A tryptophan on one helix of a Bradyrhizobium DNA-binding protein marks the site studied here, with other helices and flexible-looking loops around it. The binder was a nanobody, numbered sequentially along its chain. All structures were computer models, and every outcome is a prediction drawn from them, not a measurement.

Target sequence: MATEQAPANYLPRKKAGAYIGERVRGRPYSEITLIGWERDGRGPPVTRIGRDVVYFIPSIEKWMRDQEQSVPGRRQSASAA

Starting nanobody, the first lead: QVQLVESGGGLVQAGDSLRVSCAGSGFTVGLNPVGWFRQAPGKEREFVASINLFGRIKYADSVRGRFTISRDNAESMMYLQMNSLKPEDTAVYYCAALVPRGRTGNIANYEDYWGQGTQVTVSS

This is the structural model for those sequences.
């Protein structure tokens, strides 16, 4: 019964795609998109619980902020000013 | 291995247009943060334009309205269309990409890759 749901603050892949897509572009990303992101090392961190893949919501949110702010080639030592 | 190669630079007159190109290999241009920078002699390299994973485009204030960044994911190409060129746009233009290492998705683990640059010279 309760084992069919992701743990608190976690989303299964389909719901993670919806969570991200609604906040970024107003419509869901597909599971295929998230699988591709995971394969290529550019998606949110995944958590594996047994055979299930779930996403921790705070990690999704950090990942989205990081992606929105990402720019190649910026100096990383701005704090040294 | 990740490589970036710029092309299309040259000498043009003030007011002209020019398009520079960046060919990417070893990564997918449409799936990584990519961008253009420039460096004039004796100056620090400065940001020009970028596209991130979500397709968000940013421009430096000095080029907004005159330059357009774009990409062609099928050809693994990125472009910078430069219109209304001014002598102060004279610089070596570099393309750059921020590419993940490993499968964590943590942007702190991405690495910057740079091309060798293409010279753009705008005469008055």
């Amino acid at each position: 019964m309760a084992t069919e749901q992701a743990p608190a603050n976690y989303l299964p892949r389909k719901k993670a795609g919806a969570y991200i897509g609604e906040r970024v572009r107003g419509r869901p990303y597909s599971e295929i998109t998230l699988i591709g992101w995971e394969r290529d090392g550019r998606g949110p961190p995944v958590t594996r619980i047994g055979r299930d893949v779930v996403y921790f919501i705070p990690s999704i949110e950090k990942w989205m902020r990081d992606q929105e702010q990402s720019v190649p080639g910026r100096r990383q030592s701005a704090s040294a000013a | 291995q990740v490589q970036l190669v710029e092309s299309g630079g040259g000498l043009v007159q003030a007011g002209d247009s020019l398009r520079v190109s960046c060919a990417g290999s070893g990564f997918t241009v449409g799936l990584n943060p990519v961008g253009w920078f420039r460096q004039a002699p004796g100056k620090e390299r400065e940001f020009v334009a970028s596209i991130n994973l979500f397709g968000r485009i940013k421009y430096a204030d000095s080029v907004r309205g005159r330059f357009t960044i774009s990409r062609d994911n099928a050809e693994s190409m990125m472009y910078l269309q430069m219109n209304s060129l001014k002598p102060e746009d004279t610089a070596v233009y570099y393309c750059a990409a921020l590419v993940p290492r490993g499968r964590t998705g943590n942007i702190a683990n991405y690495e910057d890759y740079w091309g060798q640059g293409t010279q753009v010279t705008v005469s008055s």

## Step 1: positions 31, 52 and 103

Phenylalanine in place of Leu31 (CDR1), serine in place of Asn52 (CDR2) and phenylalanine in place of Arg103 (CDR3) were together predicted to weaken binding greatly. Leu31 had rested against the target's Arg42, and Asn52 had hydrogen-bonded to the target backbone at Gln67 and Glu68, while Arg103 made only glancing contact. The variant could not be docked reliably, so no single edit could be blamed.

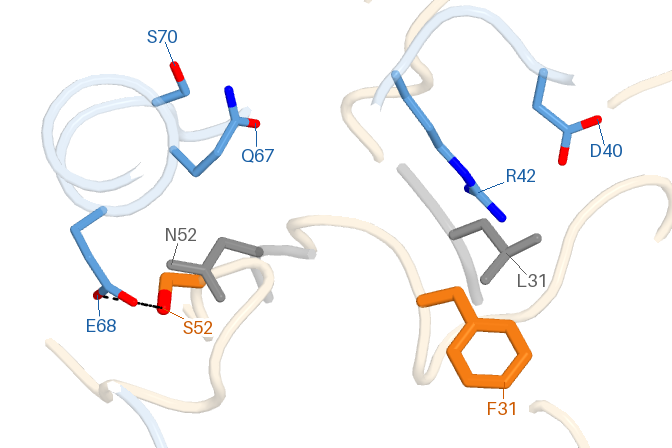
Phenylalanine in place of Leu31 and serine in place of Asn52 near target Arg42, Gln67 and Glu68, with old side chains gray, new ones orange and target residues blue. Throughout, dashed lines are the polar contacts of just the one model drawn; a bond that most other predictions lack is treated as absent in the text.

## Step 2: position 33

Leucine in place of Pro33, in CDR1, was expected to reduce affinity. Proline had touched the target's Ser70, and leucine reached Val71 and Pro72 as well. However, the binder's Asn52 and Arg56 each lost a hydrogen bond to the target backbone, suggesting that the extra bulk shifted the fit.

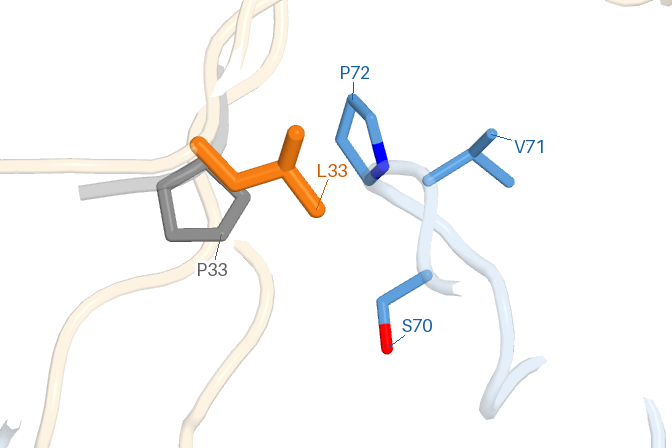
Leucine in place of Pro33, beside target Ser70, Val71 and Pro72.

## Step 3: position 102

With leucine in place of Gly102, in CDR3, the modelled interaction got weaker. Both residues merely grazed the target near Asp40, but the binder's Asn52 lost its hydrogen bonds to the target backbone. Glycine may have allowed a loop shape that leucine disfavored.

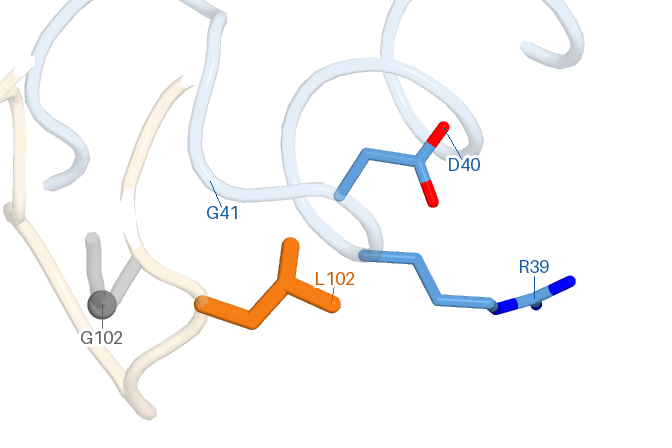
Leucine in place of Gly102, near target Arg39, Asp40 and Gly41.

## Step 4: positions 30, 105 and 106

Serine in place of Gly30 (CDR1), Gly105 and Asn106 (both CDR3) left predicted binding about the same. Positions 30 and 106 made no lasting target contact before or after. Position 105 traded a backbone hydrogen bond with the target's Gly41 for a bond to the Gly43 backbone and contact with Pro45. The starting design remained the current lead.

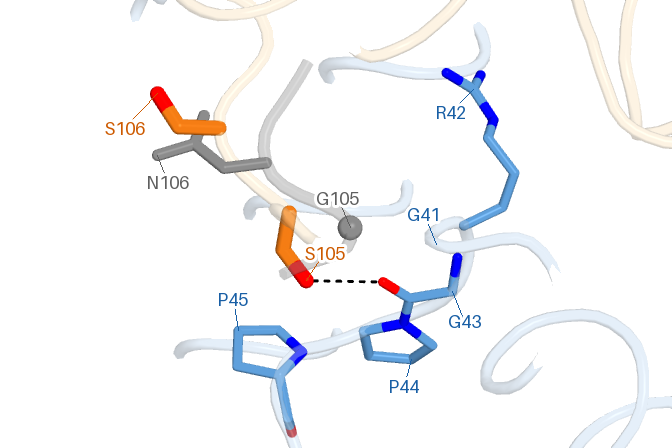
Serine in place of Gly105 and Asn106, by the target loop from Gly41 to Pro45.

## Step 5: positions 33 and 96

Glutamine in place of Pro33 and isoleucine in place of Ala96 (CDR3) were expected to hurt. Glutamine hydrogen-bonded to the target's Ser70 and Val71 backbone, while isoleucine kept alanine's contact with Pro72. As in step 2, the binder's Asn52 lost its bond to target Glu68, and Ile107 left target Ser70. New hydrogen bonds thus did not guarantee a better fit.

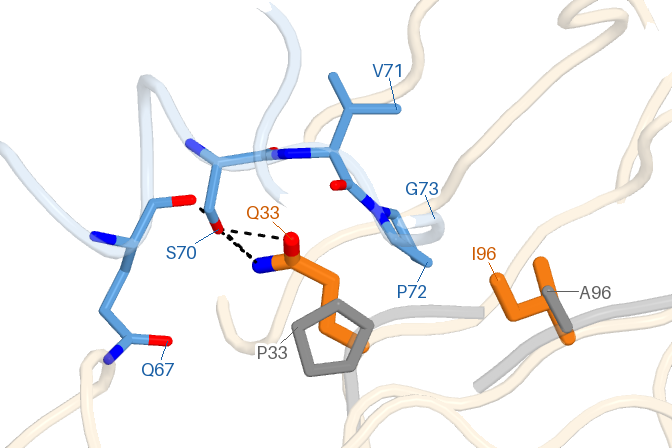
Glutamine in place of Pro33 and isoleucine in place of Ala96, around target Ser70, Val71 and Pro72.

## Step 6: positions 53, 105 and 112

Isoleucine in place of Leu53 (CDR2), serine in place of Gly105 and asparagine in place of Asp112 (CDR3) were predicted to strengthen binding. Position 53 kept the target's Gln67 but exchanged Trp63 for Trp37, and Ser105 lay against target Pro45. Asp112 had bonded to the target backbone at Gly73; asparagine, which can both donate and accept hydrogen bonds, reached that of Arg74 too. The credit could not be divided, and all three edits entered the current lead.

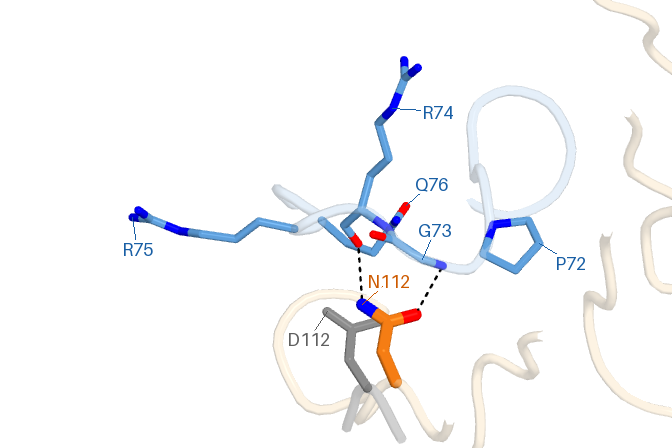
Asparagine in place of Asp112, beside target Gly73 and Arg74.

## Step 7: positions 33, 103 and 104

A variant with glutamate in place of Pro33, serine in place of Arg103 and tryptophan in place of Thr104 (CDR3) was expected to be a much weaker binder. In the current lead, Pro33 touched the target's Pro72, Arg103 bonded to the target backbone at Glu38 and Arg39, and Thr104 to that at Gly41. No trustworthy complex emerged. A charge beside proline, the lost arginine or the added bulk could each have contributed.

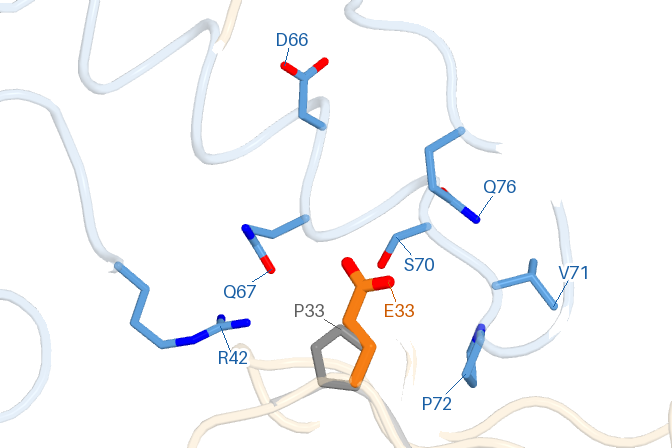
Glutamate in place of Pro33 near target Ser70, Val71 and Pro72, with the variant laid onto the earlier design's pose.

## Step 8: positions 54 and 97

Leucine in place of Phe54 (CDR2) and valine in place of Ala97 (CDR3) were expected to reduce affinity. Phe54 had nestled among the target's Val24, Tyr29, Trp63, Met64, Gln67 and Glu68. Leucine gained Trp37 and a backbone hydrogen bond to Tyr29 but lost Met64 and Glu68. Position 97 stayed marginal, so the missing ring was the likelier cause, though this was not isolated.

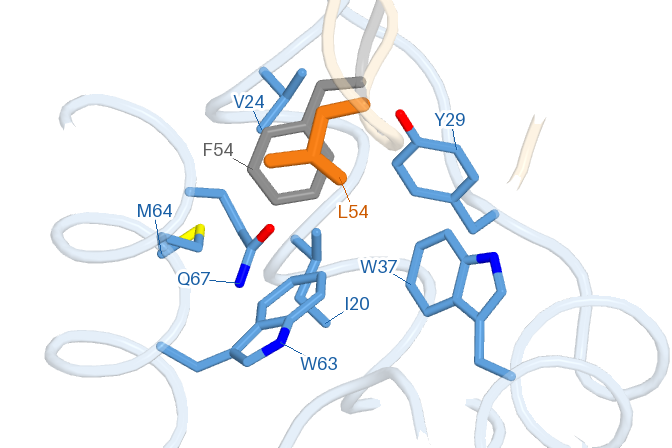
Leucine in place of Phe54, among target Val24, Tyr29, Trp37, Trp63 and Met64.

## Step 9: positions 56, 105 and 112

The modelled interaction got far weaker with serine in place of Arg56 (CDR2), phenylalanine in place of Ser105 and isoleucine in place of Asn112. Serine could not reproduce Arg56's salt bridge with the target's Glu68, nor could isoleucine's side chain hydrogen-bond as asparagine's can. Phenylalanine may also have crowded target Pro45. Without a dependable model of the complex, these remained guesses.

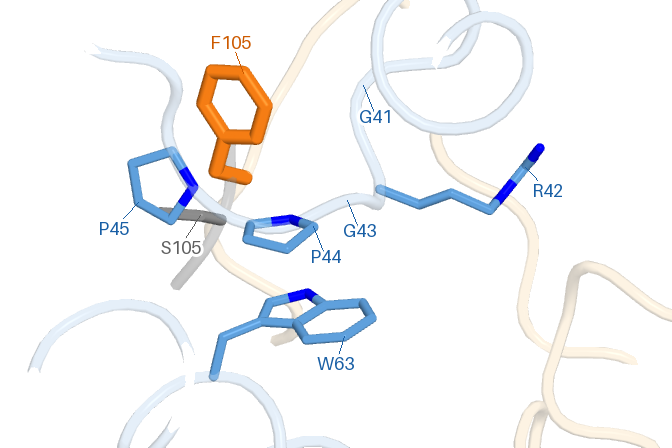
Phenylalanine in place of Ser105, by target Gly43, Pro44 and Pro45.

## Step 10: position 54

Valine in place of Phe54 was predicted to weaken binding sharply. It still touched the target's Val24 and Trp63 and made a backbone bond to Tyr29, but no longer reached Met64, Gln67 or Glu68. This lone edit suggested that a short, branched side chain underfilled the largely hydrophobic pocket.

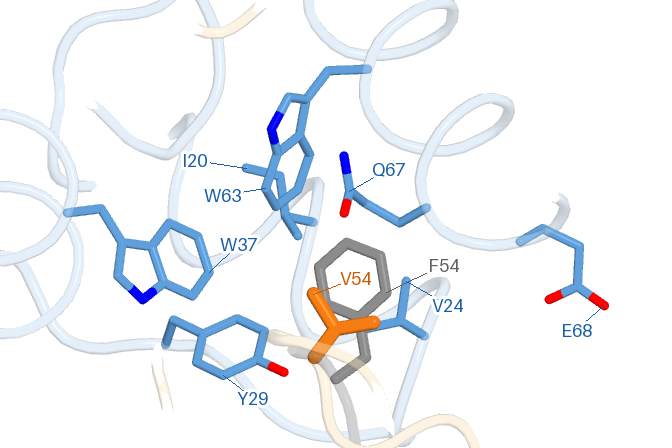
Valine in place of Phe54, among target Val24, Tyr29, Trp63, Gln67 and Glu68.

## Step 11: position 32

Aspartate in place of Asn32, in CDR1, was expected to enhance affinity. A hydrogen bond with the target's Arg42 became a salt bridge, although the binder's Leu31 lost its backbone bond to that arginine. Aspartate has nearly the shape of asparagine, so the added negative charge was the probable benefit. The edit joined the current lead.

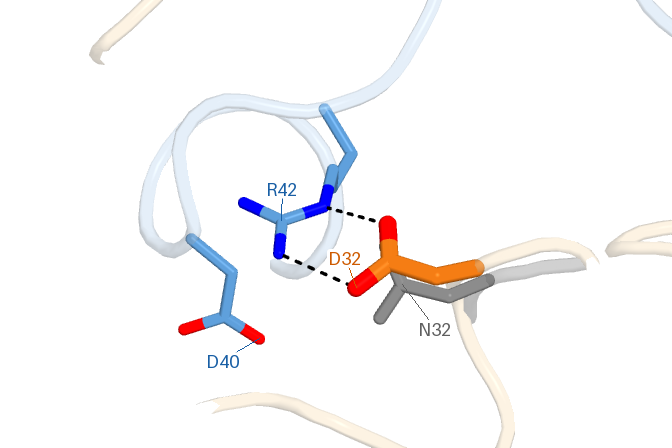
Aspartate in place of Asn32, near target Asp40 and Arg42.

## Step 12: position 33

Asparagine in place of Pro33 was expected to make little difference to affinity. Contact with the target's Pro72 gave way to a hydrogen bond with Ser70, while the binder's Val29 took over from Leu31 against target Asp40 and Arg42. Compact asparagine seemed easier to accommodate than leucine, but proline was retained.

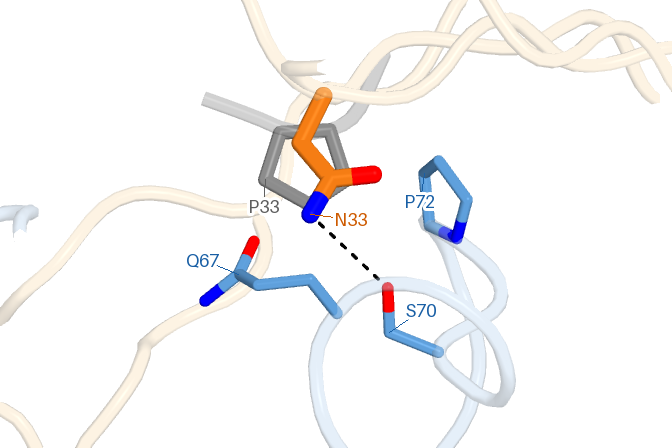
Asparagine in place of Pro33, near target Gln67, Ser70 and Pro72.

## Step 13: positions 28 and 34

Isoleucine in place of Thr28 and methionine in place of Val34, both in CDR1, were expected to help. Threonine had only brushed the target's Arg42, whereas isoleucine settled against Asp40 and Arg42, plausibly covering the nonpolar parts of their side chains. Position 34 hardly met the target either way, though an internal effect could not be excluded. Both edits passed into the current lead.

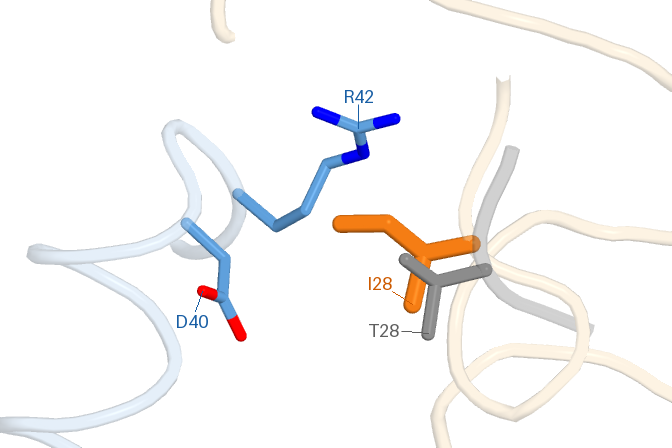
Isoleucine in place of Thr28, beside target Asp40 and Arg42.

## Step 14: positions 54, 103 and 105

Lysine in place of both Phe54 and Arg103, with asparagine in place of Ser105, was predicted to weaken binding severely. Arg103 and Ser105 had bonded to the target backbone at Glu38 and Gly43, respectively, and Phe54 had filled its pocket. The variant found no convincing placement. Burying a charged lysine in that pocket would probably be costly, but the edits were not separated.

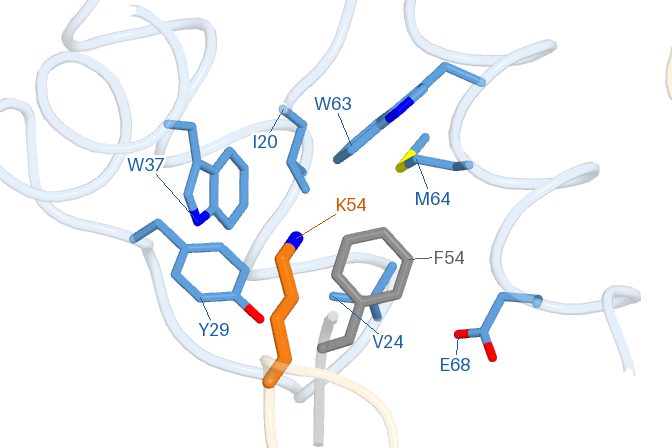
Lysine in place of Phe54 near target Val24, Tyr29, Trp63 and Met64, with the variant laid onto the earlier design's pose.

## Step 15: positions 28, 32 and 105

With threonine in place of Ile28, asparagine in place of Asp32 and glycine in place of Ser105, the design was expected to be a far weaker binder. These reversions removed the contact with the target's Asp40 and Arg42, the salt bridge to Arg42, and the hold on Gly43 and Pro45. The result supported the three displaced residues as a group.

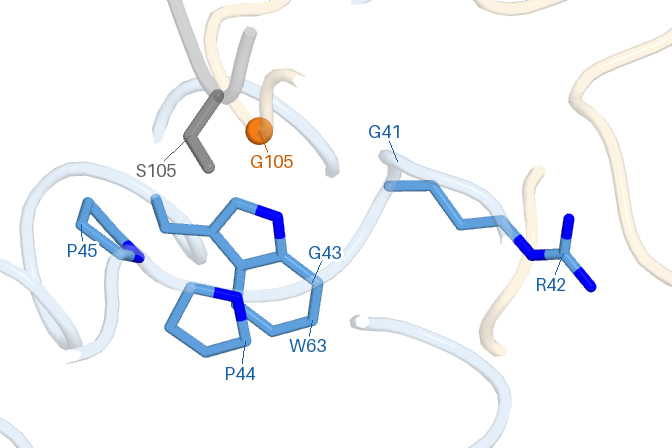
Glycine in place of Ser105, by the target loop from Gly41 to Pro45.

## Step 16: positions 54 and 104

Isoleucine in place of Phe54 and aspartate in place of Thr104 were expected to hurt considerably. Isoleucine kept the target's Val24, Trp63 and Gln67 but lost Ile20, Met64 and Glu68, echoing valine's shortfall. Position 104 lost its faint contact with target Gly41, and aspartate may also have been repelled by the target's nearby acidic residues.

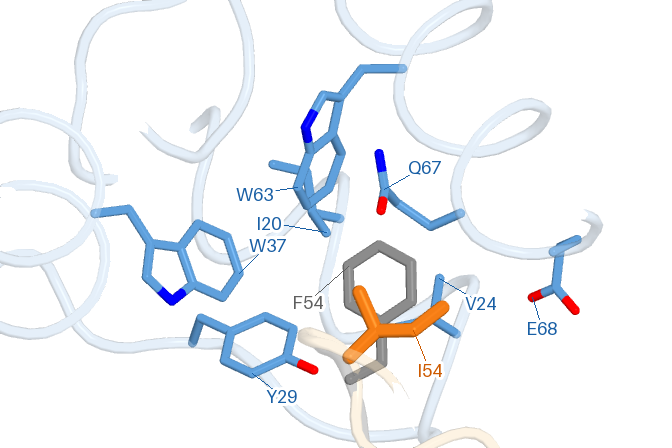
Isoleucine in place of Phe54, among target Ile20, Val24, Tyr29, Trp63 and Glu68.

## What this target wants

The best design came from step 13 and carried Ile28, Asp32, Met34, Ile53, Ser105 and Asn112. It was predicted to bind far more strongly than the start, in a confidently modelled complex.

Final nanobody: QVQLVESGGGLVQAGDSLRVSCAGSGFIVGLDPMGWFRQAPGKEREFVASINIFGRIKYADSVRGRFTISRDNAESMMYLQMNSLKPEDTAVYYCAALVPRGRTSNIANYENYWGQGTQVTVSS

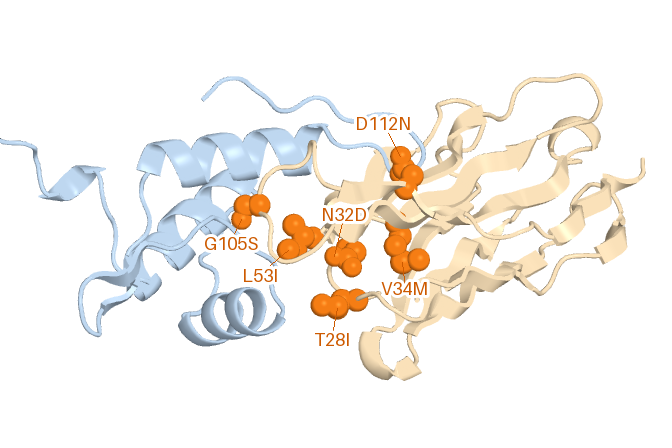
The whole final complex, with the target pale blue, the binder pale orange and side chains that differ from the start as orange spheres.

The predictions favored a large aromatic side chain at binder position 54, in the target pocket lined by Ile20, Val24, Tyr29, Trp63 and Met64, with hydrophobic Ile53 alongside. They favored a negative charge at position 32 opposite the target's Arg42 and, less certainly, nonpolar cover from position 28. The binder's Arg56 supplied a salt bridge to target Glu68, although it was never edited alone.

The target's exposed backbone appeared to suit polar partners such as the binder's Asn52, Arg103, Ser105 and Asn112. Its stretch from Val71 to Gly73 lay against the nanobody's framework aromatics Phe37, Phe47 and Trp114, which were left untested.

The predictions argued against smaller aliphatic residues, and probably charge, at position 54. They also disfavored leucine at Gly102 and side chains bulkier than proline or asparagine at position 33, where added contacts seemed to come at the expense of the surrounding fit.